The target is a helix-turn-helix protein from Pontibacter, or possibly one domain of it.

Target sequence: MIFVIVSSCSVVKQREELLKALGIKIKEARIAKGLSHVQLASEADIAVSQVWRIETGKVNVTVVTLYAIADALDVSIYELLDSSRRGI

Starting antibody Fv, numbered sequentially along each chain: VH: EVQLLESGGGVVQPGGSLRLSCAASGFIFGFYNMNWVRQAPGRGLEWVSAISNDGSSTYYADSVKGRFTISRDNSKNTLYLQMNSLRAEDTAVYYCAKARRSFTPRSRSYTIKYWGQGTLVTVSS VL: DIVMTQSPLSLPVTPGEPASISCRSSQSLLNSNGNNYLDWYLQKPGQSPQLLIYLASRRASGVPDRFSGSGSGTDFTLKISRVEAEDVGVYYCMQSLQLPLTFGQGTRLEIK

All structures and binding outcomes here are computed predictions, not measurements.

## Mutant 1

Is VL Asn35Phe harmful or helpful? Helpful, the prediction suggests. In CDR-L1, the asparagine hydrogen-bonds to target Glu43, whereas the phenylalanine rests against both Gln39 and Glu43. VL Arg58 also gains a hydrogen bond to the backbone of target Lys33. Covering the carbon portions of these polar side chains may be worth more than the original bond. This mutant becomes the reference, the design on which further substitutions are made.

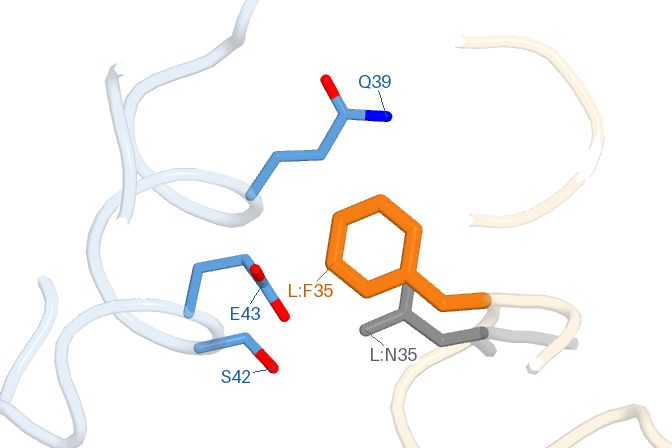
VL Asn35Phe is shown with the old side chain in gray, the new one in orange, and target Gln39, Ser42 and Glu43 in blue. Each close-up shows one of several predicted models, with close polar atoms joined by dashes; the text follows the consensus of the predictions, so the two can differ.

## Mutant 2

Is the VH Tyr32Asn mutant worse at binding than the reference? Yes, it is predicted to be far worse. This CDR-H1 tyrosine lies against target Asp71 and hydrogen-bonds to it. Asparagine, probably too short to reach, makes no lasting contact, and the bond from VH Thr104 to target Asp45 also disappears. Tyrosine stays.

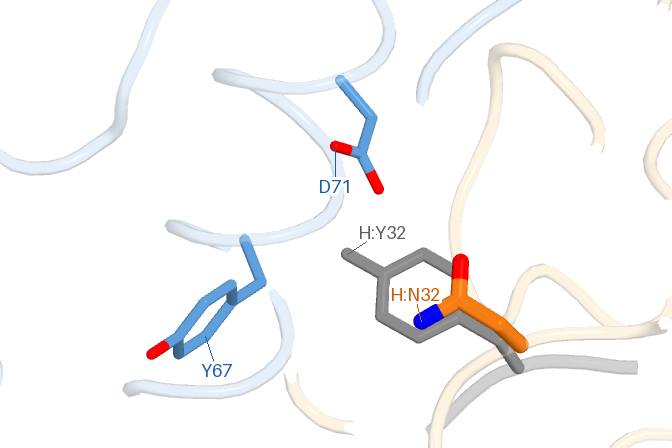
VH Tyr32Asn is shown with target Tyr67 and Asp71.

## Mutant 3

How is binding affected by VH Arg101Lys? Positively, in the prediction. At this CDR-H3 position, lysine preserves the arginine's packing and salt bridge with target Glu43, along with the hydrogen bond to that residue's backbone. It also adds packing against target Asp71, so the slimmer cation may fit better between the two acids. The substitution joins the reference.

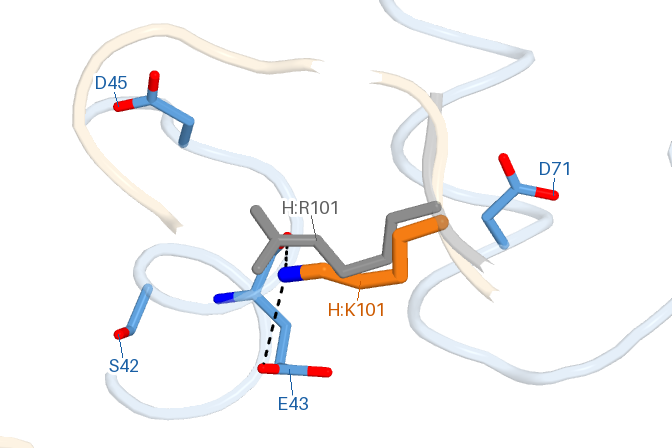
VH Arg101Lys is shown with target Ser42, Glu43, Asp45 and Asp71.

## Mutant 4

Might the VH Ser102Pro mutant be expected to bind more poorly? Yes, poorer binding is expected. The CDR-H3 serine hydrogen-bonds to target Asp71 through both backbone and side chain. Proline touches target Ala68 and Asp71 but makes neither bond, and its lack of a backbone NH is a likely cause of the decline. The reference is unchanged.

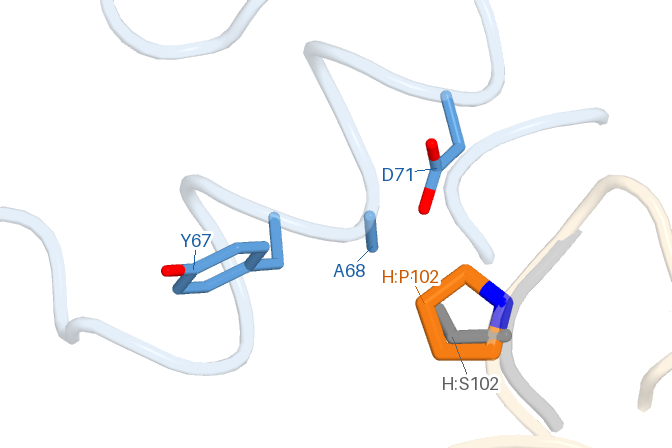
VH Ser102Pro is shown with target Tyr67, Ala68 and Asp71.

## Mutant 5

Does VL Arg58Gln compromise recognition of the target? No, predicted recognition is about the same. Glutamine at this CDR-L2 position keeps the hydrogen bond to the backbone of target Lys33 but gives up contact with target Leu35. A new bond from the VL Arg59 backbone to target Lys33 may compensate. The reference keeps its arginine.

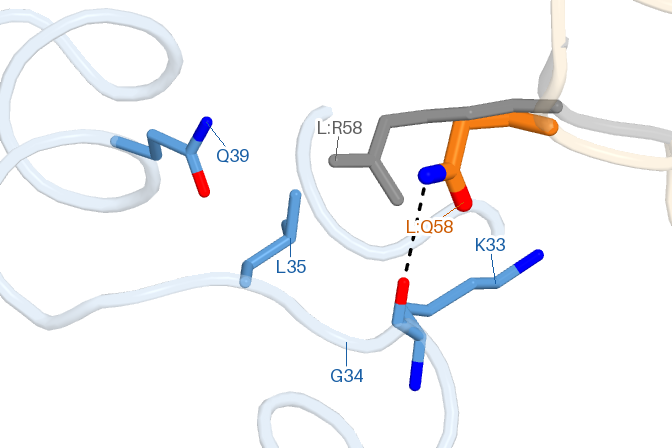
VL Arg58Gln is shown with target Lys33, Gly34, Leu35 and Gln39.

## Mutant 6

Is VH Phe31Pro harmful or helpful? Harmful, as modelled. The CDR-H1 phenylalanine leans on Tyr67 in a target helix, while proline finds no stable contact. VH Ser102 also loses a hydrogen bond to target Asp71. Uncovering the tyrosine is a plausible cost, and proline may distort the loop too. The mutant is set aside.

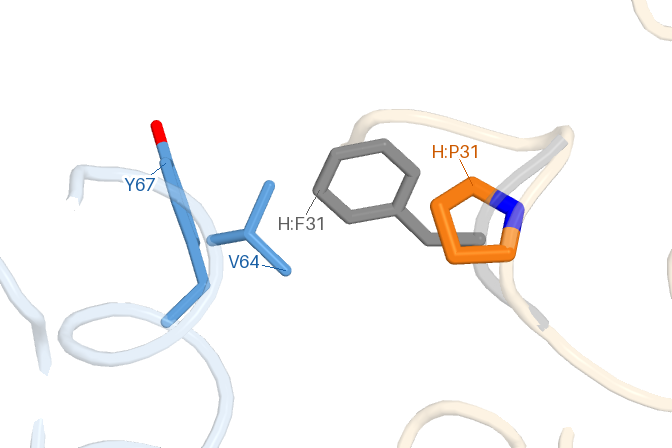
VH Phe31Pro is shown with target Val64 and Tyr67.

## Mutant 7

Is the mutant combining VH Arg106Gly and VL Phe35Asn worse at binding than the reference? Yes, it is computed to be worse. In CDR-H3, the arginine holds target Asp45 through a salt bridge, packing and a backbone hydrogen bond, but glycine only grazes it. The restored VL asparagine trades packing on target Gln39 and Glu43 for a faint contact with Glu43.

Meanwhile, VH Lys101 moves its salt bridge from target Glu43 to Asp45 and leaves Asp71, and VL Arg58 loses its bond to target Lys33. Undoing the earlier gain at VL position 35 probably contributes, but the glycine's share cannot be separated. Neither substitution is kept.

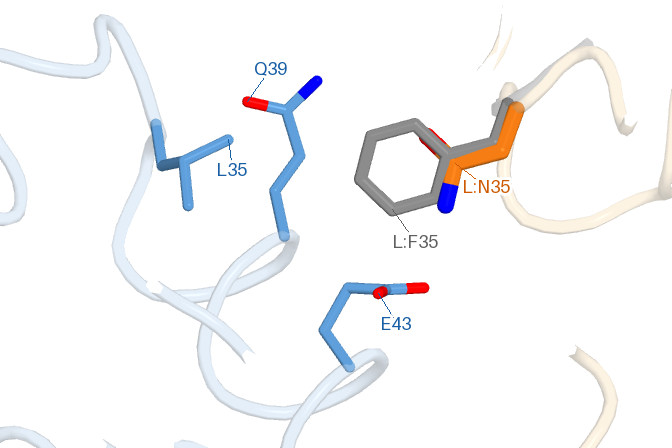
VL Phe35Asn is shown with target Leu35, Gln39 and Glu43.

## Mutant 8

How is binding affected by VL Ser61Val? Hardly at all, according to the prediction. The backbone of this CDR-L2 serine hydrogen-bonds to Asp74 in a target loop, whereas valine merely brushes target Lys33 and Asp74. VL Asn33 gains contact with target Ser42, so the lost bond may be either minor or offset. Serine remains in the reference.

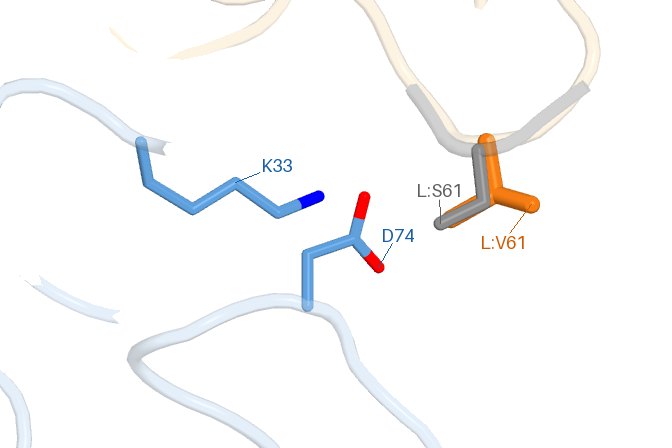
VL Ser61Val is shown with target Lys33 and Asp74.

## Mutant 9

Might VH Ser102Phe together with VL Phe35Ser be expected to weaken binding? Yes, weaker binding is expected. The new VH phenylalanine keeps the backbone bond to target Asp71 and exchanges the side-chain bond for packing on target Val64, Tyr67 and Ala68. The VL serine, however, has no persistent target contact. The salt bridge from VH Lys101 to target Glu43 goes too, as does the bond from VL Arg58 to target Lys33. These losses may outweigh the added packing, though neither substitution is tested alone. Both are dropped.

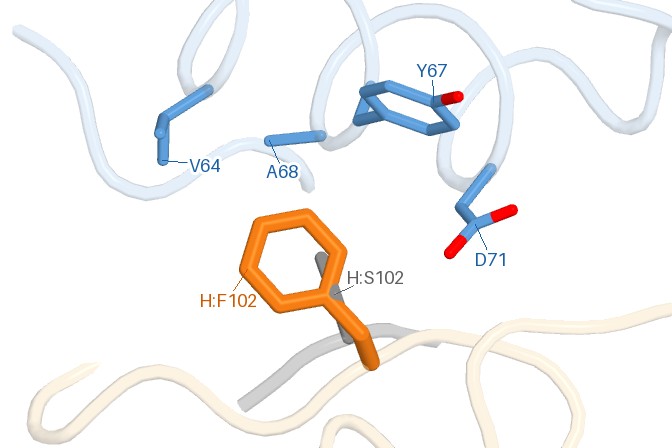
VH Ser102Phe is shown with target Val64, Tyr67, Ala68 and Asp71.

## Mutant 10

Does VH Ile28Thr compromise recognition of the target? Yes, recognition is predicted to suffer. The CDR-H1 isoleucine sits against target Tyr67, and threonine replaces that contact with a hydrogen bond. A hydroxyl must shed water to form such a bond, which may make it a poor exchange for a nonpolar group beside this ring. The reference stands.

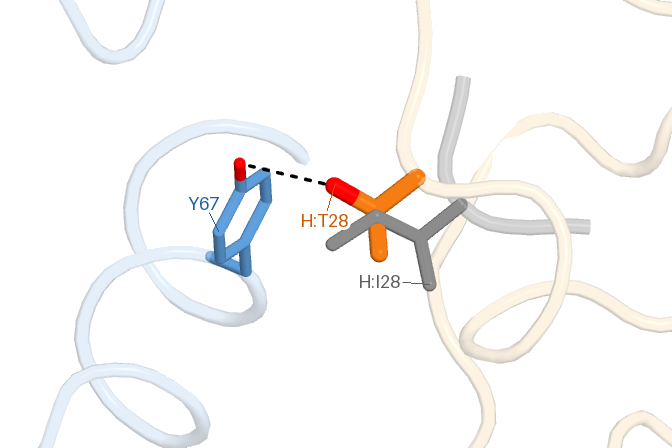
VH Ile28Thr is shown with target Tyr67.

## Mutant 11

Is pairing VH Ile28Val with VH Ser102Ile harmful or helpful? Helpful, by the computation. The shorter valine at VH position 28 scarcely reaches target Tyr67. At VH position 102, isoleucine loses the serine's side-chain bond to target Asp71 but retains the backbone bond and nestles against target Val64, Tyr67 and Ala68. Burying this hydrophobic helix face is a plausible source of the gain, although the pairing prevents crediting either substitution alone. Both enter the reference.

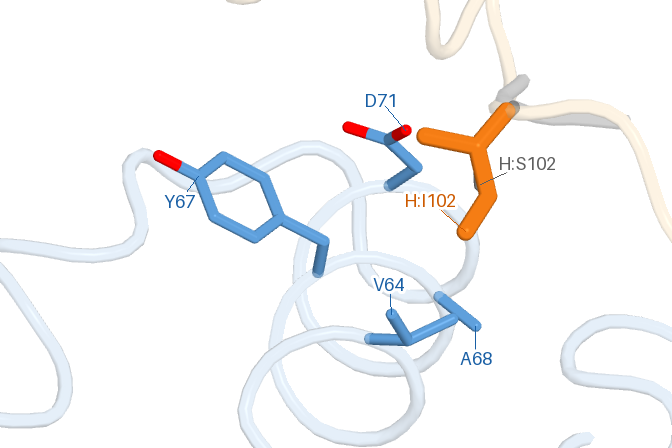
VH Ser102Ile is shown with target Val64, Tyr67, Ala68 and Asp71.

## Mutant 12

Is the VL Phe35Arg mutant worse at binding than the reference? Yes, its predicted binding is worse. In this reference, the phenylalanine covers target Leu35, Gln39 and Glu43. Arginine keeps packing only with Glu43, adding a salt bridge to it and a hydrogen bond to the backbone of target Gln39. VL Asn33 loses its hydrogen bond to target Ser42. Broad packing seems to suit this patch better than an extra charge pair, and phenylalanine stays.

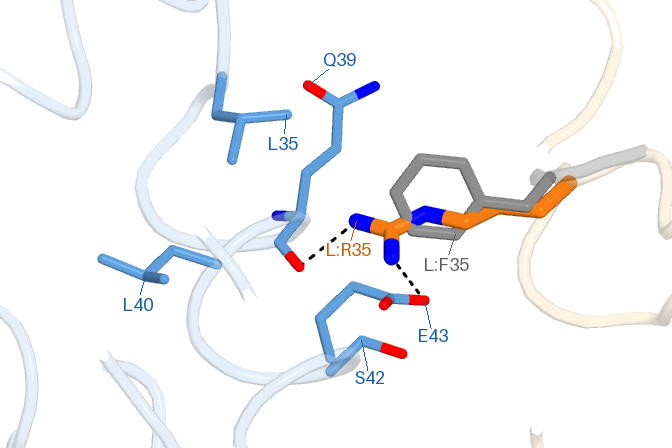
VL Phe35Arg is shown with target Leu35, Gln39, Leu40, Ser42 and Glu43.

## Mutant 13

How is binding affected by VH Phe31Ile? It isn't, really, as modelled. Isoleucine lies against target Tyr67 just as phenylalanine does, suggesting that the position needs enough nonpolar bulk but not necessarily a ring. The reference retains phenylalanine.

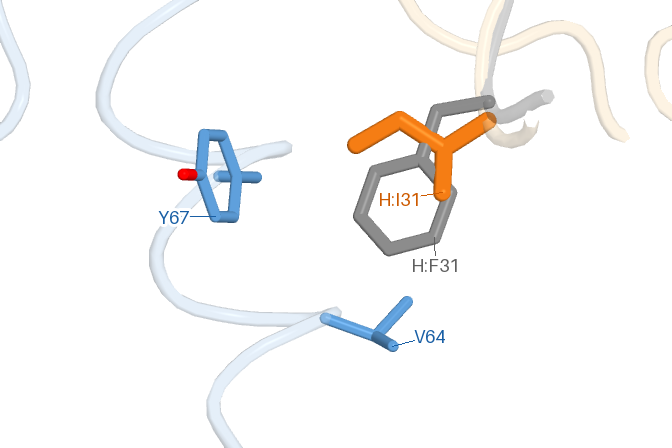
VH Phe31Ile is shown with target Val64 and Tyr67.

## Mutant 14

Might the mutant with VH Ser107His and VL Tyr54Asp be expected to bind more poorly? Yes, poorer binding is predicted. The CDR-H3 serine hydrogen-bonds to the backbones of target Ser42 and Glu43 and touches Asp45, while histidine only rests on Ser42. The VL framework tyrosine lies against target Asp74, but aspartate makes no steady contact and may be repelled by the like charge. VL Ser61 also loses two hydrogen bonds to target Asp74, and VL Arg58 leaves target Leu35. Either substitution could be responsible, and neither is carried forward.

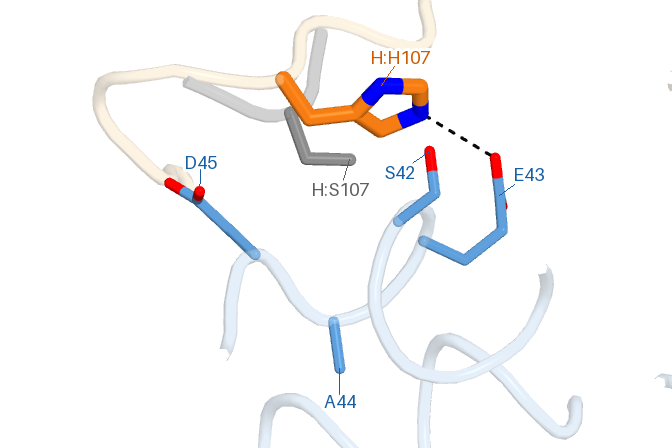
VH Ser107His is shown with target Ser42, Glu43, Ala44 and Asp45.

## Mutant 15

Does VL Arg59Asn compromise recognition of the target? No, computed recognition is essentially unaffected. Both residues at this CDR-L2 position only skim target Asp74. Nearby VL Ser61 loses two hydrogen bonds to that aspartate, which suggests they contribute little. The reference is left as it is.

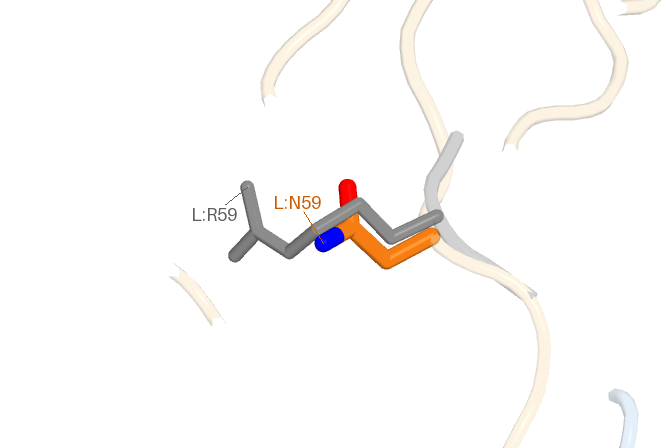
VL Arg59Asn is shown with no target residue close enough to be drawn.

## Mutant 16

Is combining VH Phe31Val and VH Tyr32Trp harmful or helpful? Very harmful, the prediction indicates. Valine loses the phenylalanine's hold on target Tyr67. Tryptophan does contact Tyr67, but it gives up the packing and hydrogen bond that VH Tyr32 makes with target Asp71. The large decline echoes VH Tyr32Asn and points to the lost Asp71 contacts, though valine may share the blame. Neither substitution is adopted.

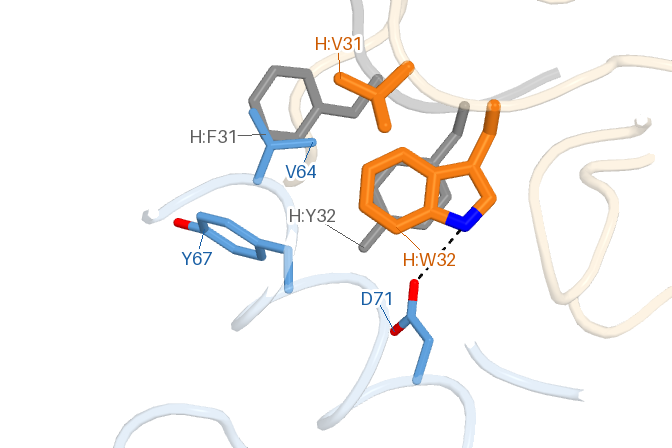
VH Tyr32Trp and VH Phe31Val are shown with target Val64, Tyr67 and Asp71.

## The final design

The best design overall is mutant 11, which carries VH Ile28Val, VH Arg101Lys, VH Ser102Ile and VL Asn35Phe. It is predicted to bind far better than the starting antibody, with moderate confidence in the modelled interface.

Final sequence: VH: EVQLLESGGGVVQPGGSLRLSCAASGFVFGFYNMNWVRQAPGRGLEWVSAISNDGSSTYYADSVKGRFTISRDNSKNTLYLQMNSLRAEDTAVYYCAKARKIFTPRSRSYTIKYWGQGTLVTVSS VL: DIVMTQSPLSLPVTPGEPASISCRSSQSLLNSNGFNYLDWYLQKPGQSPQLLIYLASRRASGVPDRFSGSGSGTDFTLKISRVEAEDVGVYYCMQSLQLPLTFGQGTRLEIK

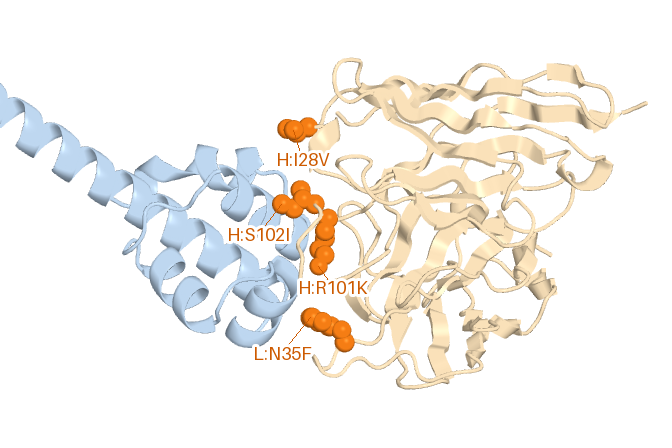
The whole final complex is shown with the target in pale blue, the binder in pale orange, and side chains that differ from the start as orange spheres.

## What this target wants

The predictions favor precise contacts with the target's acidic residues. Target Asp71 is best served by tyrosine at VH position 32 and a backbone hydrogen bond from VH position 102. Target Glu43 pairs with VH Arg100 and with VH position 101, where lysine is preferred to arginine. VH Thr104, Arg106 and Ser107 surround target Asp45, while VH Lys113 and VL Tyr54 meet target Asp74, though none of these five is tested alone.

The predictions also favor nonpolar packing around those contacts. That means phenylalanine at VL position 35, over target Leu35, Gln39 and Glu43, and phenylalanine or isoleucine at VH position 31, against target Tyr67. Isoleucine at VH position 102 covers target Val64, Tyr67 and Ala68, and is favored in combination with VH Val28. VL positions 58, 59 and 61 tolerate the substitutions tried.

Above all, the predictions argue against replacing VH Tyr32. They also disfavor proline at VH positions 31 and 102, and polar side chains at VH position 28 or VL position 35, even when these form a new hydrogen bond or salt bridge.